# Side-chain changes in a minibinder against a Flavobacteriaceae M28 peptidase

Target, a family M28 peptidase: MKSTLFLIPSFILLSLFELEAQVDPVFLEEMLPFQKEVIAKLCGKSEISNGMFLTQRASPEEREITAGYLSNSLTAIGWKLENHHYKATNGNPFLDLILEPMQGINVAAVLPATILSDTYVVFGSHYDTERGSPGAIDNATGIALCLSVARQLKQLENRKFNFMLVFFDQEEDNEVGSRAYAKMLKTTQKNIHSVHTIDMVGWDNDNNKGVELELPAPELERLYNSVAQQLKIPVYRTKVSSSDHKSFIDQGFKALGISEEYVKRDSTPYYHTPKDTYDTVNFEYLSDTSYFIFNVFKTLLQ

Starting minibinder: LEELIRRFRRFLRESVERGLDTREGRRRLRRGILANADEFAREGDEDDDEEDAETKRAFARQARNFRATLSDFDIRRIRNSF

Here is the predicted structure of the unmutated complex.
Amino acid sequence: MKSTLFLIPSFILLSLFELEAQVDPVFLEEMLPFQKEVIAKLCGKSEISNGMFLTQRASPEEREITAGYLSNSLTAIGWKLENHHYKATNGNPFLDLILEPMQGINVAAVLPATILSDTYVVFGSHYDTERGSPGAIDNATGIALCLSVARQLKQLENRKFNFMLVFFDQEEDNEVGSRAYAKMLKTTQKNIHSVHTIDMVGWDNDNNKGVELELPAPELERLYNSVAQQLKIPVYRTKVSSSDHKSFIDQGFKALGISEEYVKRDSTPYYHTPKDTYDTVNFEYLSDTSYFIFNVFKTLLQ
Amino acid sequence: LEELIRRFRRFLRESVERGLDTREGRRRLRRGILANADEFAREGDEDDDEEDAETKRAFARQARNFRATLSDFDIRRIRNSF
């Protein structure tokens, strides 16, 4: 009987090795048209809703339209909406005395584990733009990555963790959306395994597929390095703190940010400008990075 | 206190209308905060009601402290509030 059990694990391991070693052309082929459509709608190349084009996602009205699109997109892929409406401040007590609280919507959804679990893996990207920017790379690429990964996570037969996907509002206003969400998670004492935020994954001029890990918790850095070695993706640790991962780190969560090579000087030159357009996106890099992140989550589920 | 807040909020709104995306607009904002703080302090010094006088002086001190620590995020919040 021991030989039969030993053979079963060995056969399963060989099958898993074959899947990891293969480039998945069906994954990449199906993902690419989807990501192109998402980014075209988010950055004003095509209409985001009937008769409407958004060339930025900055005003309250523009962000509300975007939140509607993201909510519909999450519902369409079978995730359960749990949107978070917040009123918050940027932590300036004098301005808090003078100005109304900032308001917004973090678009959030849950994909349940396939077994009974109280543990969540959180991932997400901000959905607002700098004023005057179409925000194709900053940060429609993060959104398209997250939606693609969310579609693939839905297909898995076995998930030992719940997944929580969050599209953060008002990141360009001192991360006020993710600060409010992180505070809500802390206050409600949900059991969070880890938090993974994606911000700008659309530029790779040197074609090395390199990815930066921003302020990674040590356990997460080891996880990402392990998968990156299998996929032959260069990975670099940085101290960049200027995105949504900082909001979760500040609340004591195990977290990191993921980006293109900002510190290594292979990042979009059009950051926060009118030229951050659809045509600047390296969709092959975006899809390769999406495959990388999906495999990180697959490994985490094991 | 409510009147001081309303006057300062009006100043901020006017600053946004004139433009905060330039170095000159940001310099104008910084100068205007100090000018408003000095005016509130003078009004406090001229007020016969000790409680009202201290309210005005305290608001002036808070405005000066705010100007000294003014960040790019504070400017973005002001701009986006109007």

The target site has a hydrophobic patch, formed by helical Phe94, Leu95, Leu97 and Ile98 with neighboring Leu99 and Met102. Polar loop residues include Asn90, Asn92, Glu100, Glu130, Arg131, Glu172, Asp173 and Asn174. Residues numbered 82 or lower are the binder's.

All structures and binding outcomes are computed predictions, not measurements. Each round alters the best design so far, called the parent.

## Helix 1, its adjoining loops and helix 4

Round 1 makes F8L/D21Y. In the binder, Phe8 of helix 1 lies against target Phe94 and Ile98, and loop residue Asp21 forms a salt bridge with Arg131. The variant roughly ties with the parent on predicted affinity and is not kept. Leu8 retains both partners, while Tyr21 hydrogen-bonds to Arg131 and rests against it, so the new contacts may simply substitute for the old.

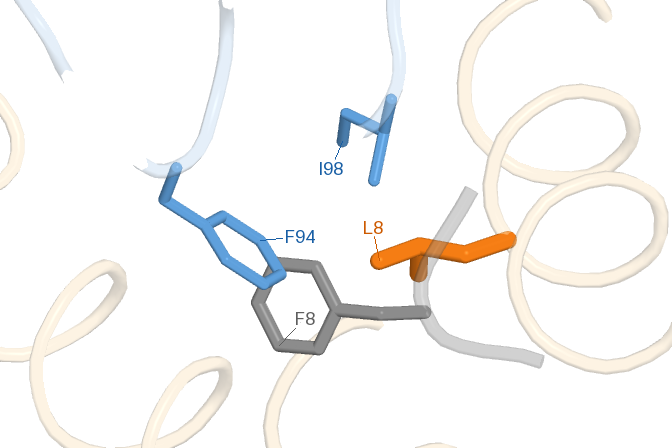
F8L beside target Phe94 and Ile98, with the old side chain gray, the new one orange and target residues blue. Each close-up shows one of several predicted models, with close polar atoms joined by dashes; the text counts only contacts that most of the models share.

Round 2 makes S81Y in helix 4, where the serine contacts target Leu99. Predicted binding far surpasses that of the parent, and the change is carried forward. Tyr81 covers Leu99 and Glu100 and hydrogen-bonds to the Glu100 backbone, while binder Arg79 gains a salt bridge with Glu130. The ring probably buries surface that serine cannot reach.

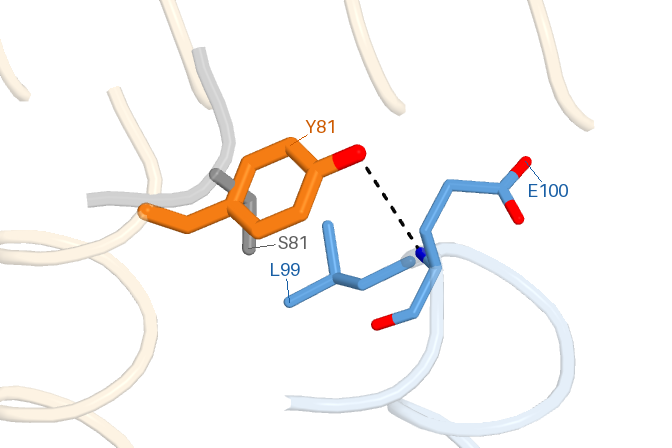
S81Y with target Leu99 and Glu100.

Round 3 makes L1M/R76G. N-terminal Leu1 grazes target Leu97, and Arg76 of helix 4 pairs with Glu130 and hydrogen-bonds to the Glu172 backbone. With these changes, binding is likely to be much poorer, so the parent stays. Met1 has no steady partner, and Gly76 only brushes Asp173. Glycine removes polar contacts and may loosen the helix, though neither change is tested alone.

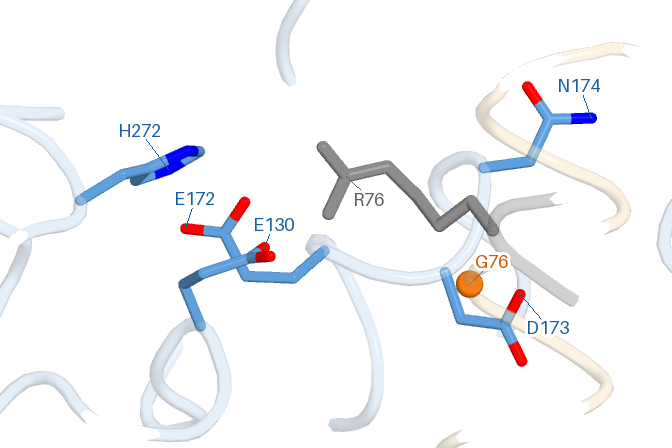
R76G with target Glu130, Glu172, Asp173, Asn174 and His272.

Round 4 makes D74P in helix 4. The aspartate hydrogen-bonds to target Asn92 and sits against Asn92 and Leu95. The variant loses heavily on predicted affinity and is dropped. Pro74 makes no lasting contact, and Arg76 leaves Glu130 and Glu172. Proline cannot reproduce the hydrogen bond and may also shift the helix.

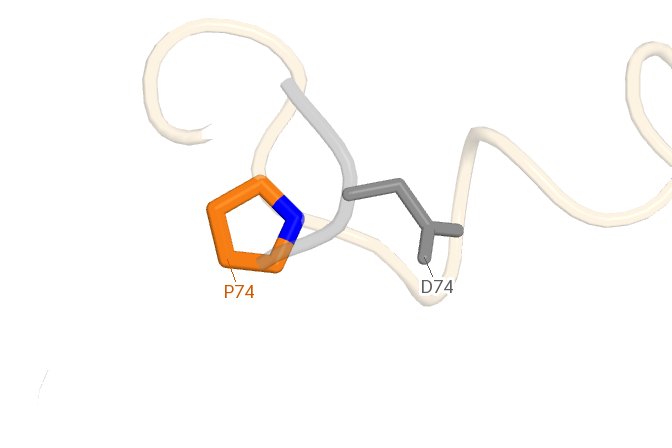
D74P, with the parent laid onto the variant's pose and no target residue near enough to draw.

## Contacts around target Leu95 and Ile98

Round 5 makes R9W/F66M. Arg9 of helix 1 hydrogen-bonds to the target's Ile98 backbone, and Phe66 of helix 3 packs against Asn92, Phe94 and Leu95. Modelled binding trails far behind that of the parent, which is retained. Trp9 keeps the hydrogen bond and adds packing on Ile98, but Met66 lacks the Asn92 contact. Losing the ring at 66 is a plausible cause, although tryptophan may contribute.

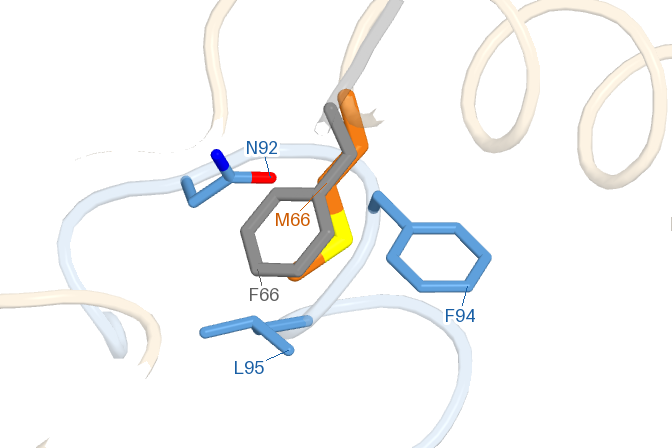
F66M with target Asn92, Phe94 and Leu95.

Round 6 makes F73P/I78L, both in helix 4. Phe73 rests on target Asn174 and Ile78 on Leu95. If both changes are made, binding is expected to be better, and the pair enters the parent. Pro73 hydrogen-bonds to Asn174 through its backbone, and Leu78 lightly touches Leu95 and Leu99. Arg76 trades Glu130 and Glu172 for a hydrogen bond to Asn174. This polar rearrangement may explain the gain, which cannot be assigned to either change.

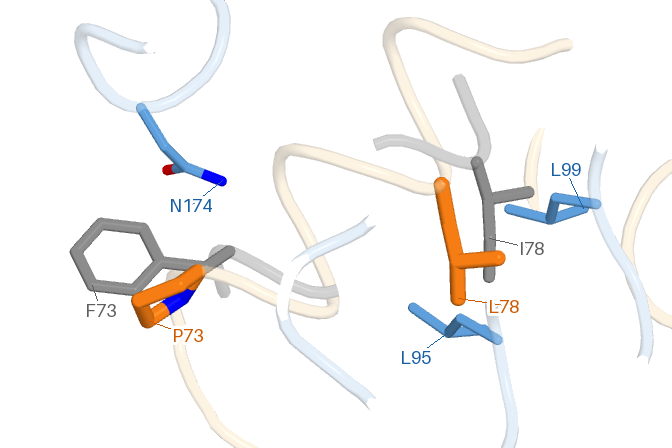
F73P/I78L with target Leu95, Leu99 and Asn174.

Round 7 makes A63L/F66K in helix 3. Ala63 skims target Phe94, while Phe66 spans Asn92, Phe94 and Leu95. The variant loses by a wide margin on computed affinity and is set aside. It cannot be placed reliably on the target, so its contacts are unknown. Lysine may bring charge into the hydrophobic patch, and leucine may crowd it.

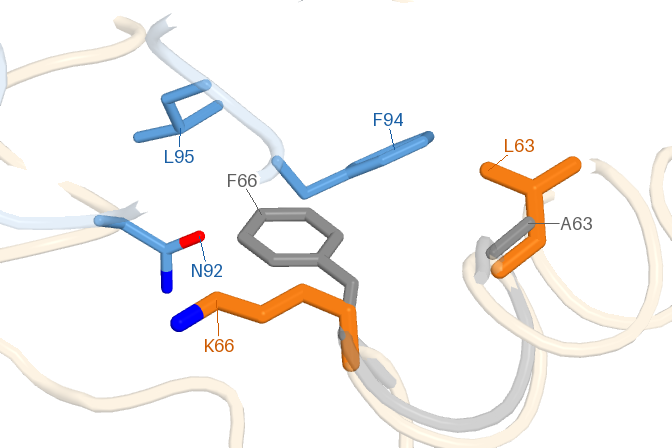
A63L/F66K laid onto the parent's pose, with target Asn92, Phe94 and Leu95.

Round 8 makes R9Y/F82L. Arg9 now lies against target Ile98, and Phe82, in the C-terminal loop, against Leu99. Predicted binding falls far short of the parent's, and neither change is kept. The model finds no dependable binding arrangement. Reduced coverage of Leu99 could be responsible, but this round cannot separate the two changes.

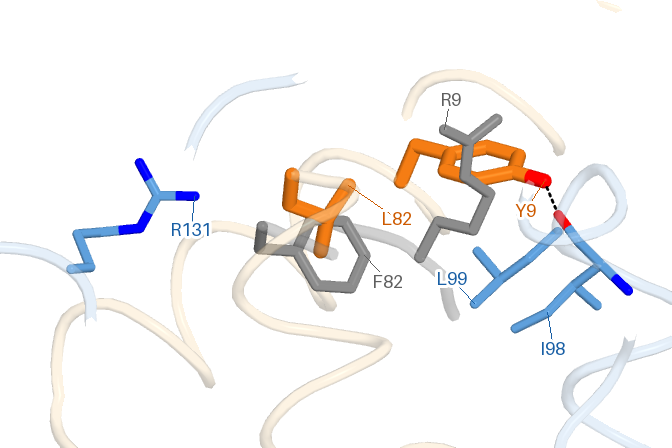
R9Y/F82L with target Ile98, Leu99 and Arg131.

## The Glu130 loop and the Phe94 face

Round 9 makes R79M in helix 4. The arginine forms a salt bridge with target Glu130 and, through its backbone, a hydrogen bond to Arg131. With this change, binding is likely to be much weaker, and the parent stands. Met79 only grazes Arg131. Arg76 takes over Glu130, but the binder's hydrogen bonds to Asn174 and the Arg77 salt bridge with Asp173 disappear. Positive charge at 79 seems to organize this network.

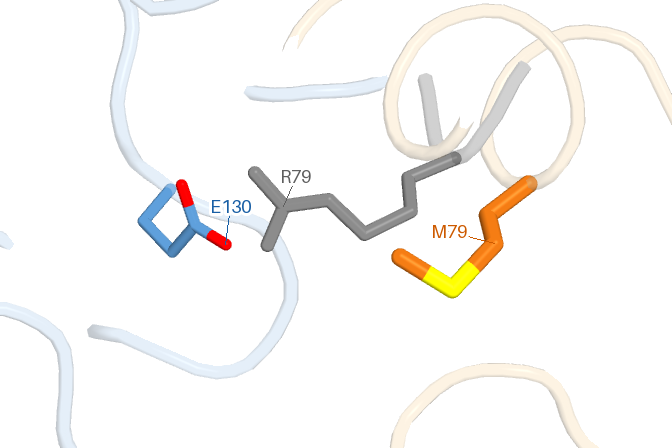
R79M with target Glu130.

Round 10 makes F66D, replacing the helix 3 ring that covers target Asn92, Phe94 and Leu95. The variant loses heavily to the parent on predicted affinity and is discarded. Asp66 holds no steady contact, and binder Ile33 and Leu70 now meet Phe94 and Leu95, suggesting a shifted pose. A short, charged side chain probably suits this nonpolar surface poorly.

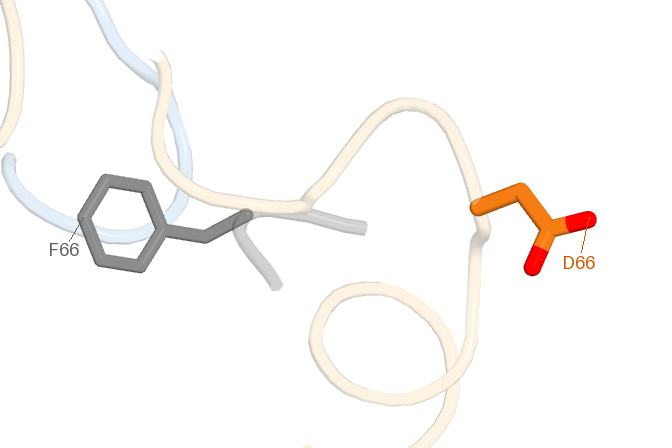
F66D, with the parent laid onto the variant's pose and no target residue within drawing range.

Round 11 makes F59L in helix 3, where the phenylalanine nests against target Phe94, Leu97 and Ile98. Computed binding lags far behind that of the parent, so Phe59 remains. Leu59 keeps only a glancing contact with Phe94, and binder Ile5 loses Leu97. Leucine is hydrophobic but apparently too small to span this surface.

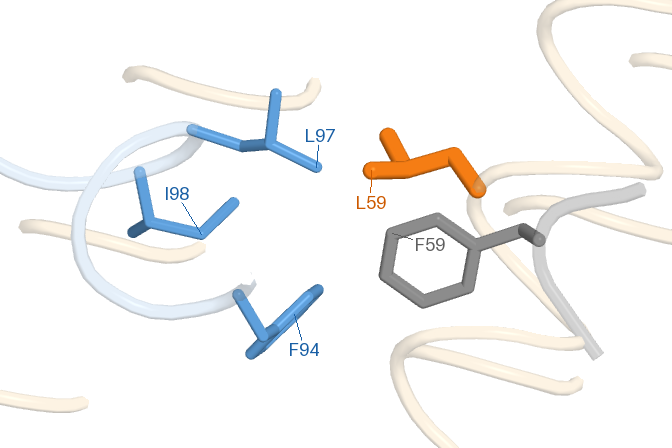
F59L with target Phe94, Leu97 and Ile98.

Round 12 makes R79E, reversing the charge of the helix 4 residue that engages target Glu130 and Arg131. Binding is then expected to be far poorer, and the change is dropped. Glu79 has no stable partner, and the Asn174 and Asp173 interactions lost with methionine go again. Glu130 may repel glutamate, but the neutral variant suggests that losing the arginine is damaging in itself.

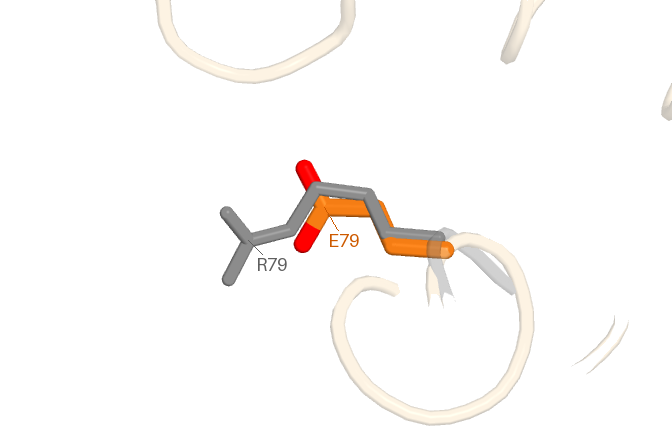
R79E, with the parent laid onto the variant's pose and no target residue close enough to show.

## Contacts along target residues 92 to 99

Round 13 makes F82L alone, at the C-terminal residue that lies against target Leu99. The variant loses by a large margin on modelled affinity and is not kept. As in round 8, no reliable pose emerges, so this change suffices for such a loss without R9Y. The broader ring may be needed to anchor the binder's end.

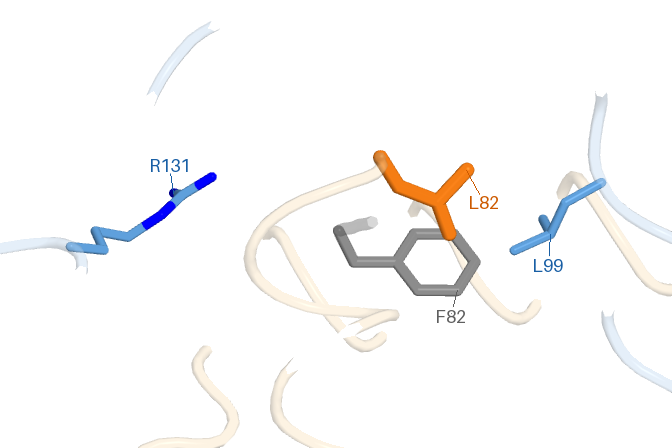
F82L with target Leu99 and Arg131.

Round 14 makes R9K in helix 1, where the arginine leans on target Ile98. Predicted binding surpasses that of the parent, and Lys9 is carried forward. It keeps the positive charge but only brushes Ile98 and Leu99, while Ile5 loses its Leu97 contact. The contacts do not explain the gain.

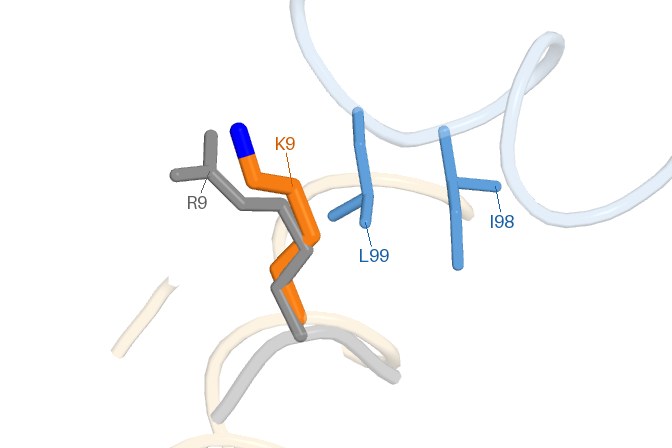
R9K with target Ile98 and Leu99.

Round 15 makes F66L, again at the helix 3 contact with target Asn92, Phe94 and Leu95. With leucine here, binding is likely to be much poorer, and the parent is unchanged. Leu66 reaches Phe94 and Leu95 but, like methionine, misses Asn92, and Phe59 slips off Leu97. Hydrophobicity alone seems insufficient without the ring's size and flat shape.

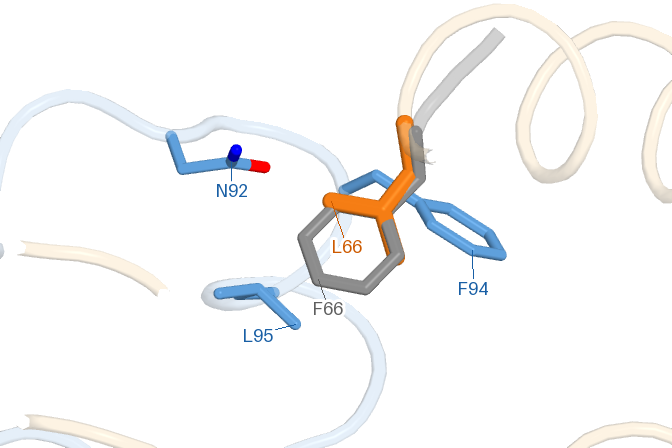
F66L with target Asn92, Phe94 and Leu95.

Round 16 makes I5V/F66L. Ile5 of helix 1 contacts target Ile98, and Phe66 contacts Asn92, Phe94 and Leu95. The variant loses heavily on predicted affinity and is set aside. Val5 still meets Ile98, while Leu66 again misses Asn92. F66L alone already causes a large loss, so the effect of valine remains unclear.

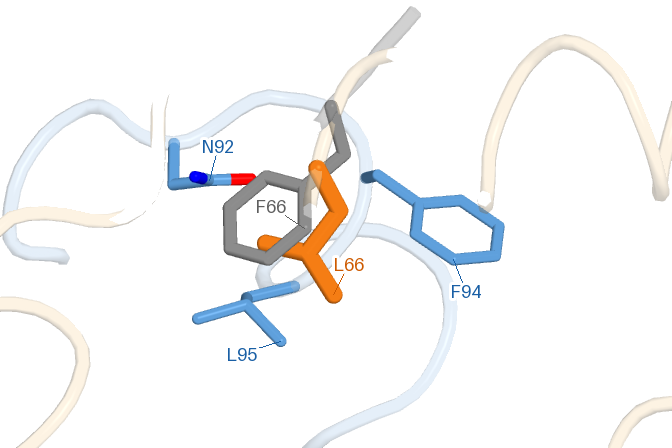
F66L from the I5V/F66L variant, with target Asn92, Phe94 and Leu95.

## The interface as a whole

The best design carries R9K/F73P/I78L/S81Y. It is predicted to bind far better than the starting design, with a confidently modelled interface.

Its sequence: LEELIRRFKRFLRESVERGLDTREGRRRLRRGILANADEFAREGDEDDDEEDAETKRAFARQARNFRATLSDPDIRRLRNYF

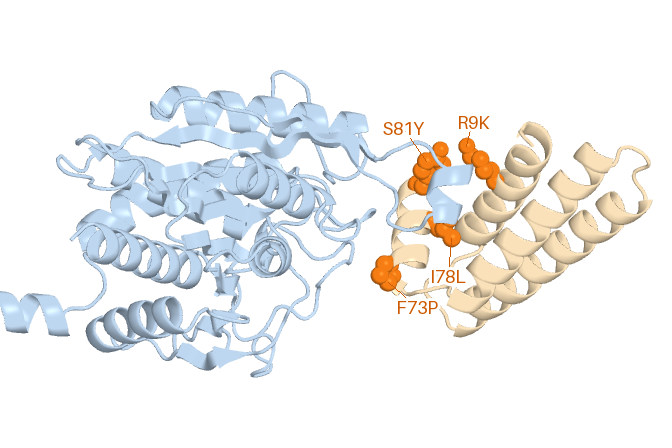
The final complex, with the target pale blue, the binder pale orange and side chains that differ from the start as orange spheres.

The predictions favor aromatic side chains along the target's hydrophobic patch: binder Phe59 over Phe94, Leu97 and Ile98, Phe66 over Asn92, Phe94 and Leu95, Tyr81 over Leu99 and Glu100, and Phe82 over Leu99. Position 8 appears more tolerant, accepting leucine alongside D21Y. At position 9, lysine is favored over arginine for no evident reason.

Toward the target's polar loops, the predictions favor Asp74 facing Asn92 and a positive Arg79 facing Glu130. Pro73, supported only together with Leu78, joins Arg76 in hydrogen-bonding to Asn174. Arg77 pairs with Asp173, though it was never varied.

The changes to avoid, on these predictions, are leucine at 59, 66 or 82, charge at 66, proline at 74, a neutral or acidic replacement at 79 and, less certainly, glycine at 76.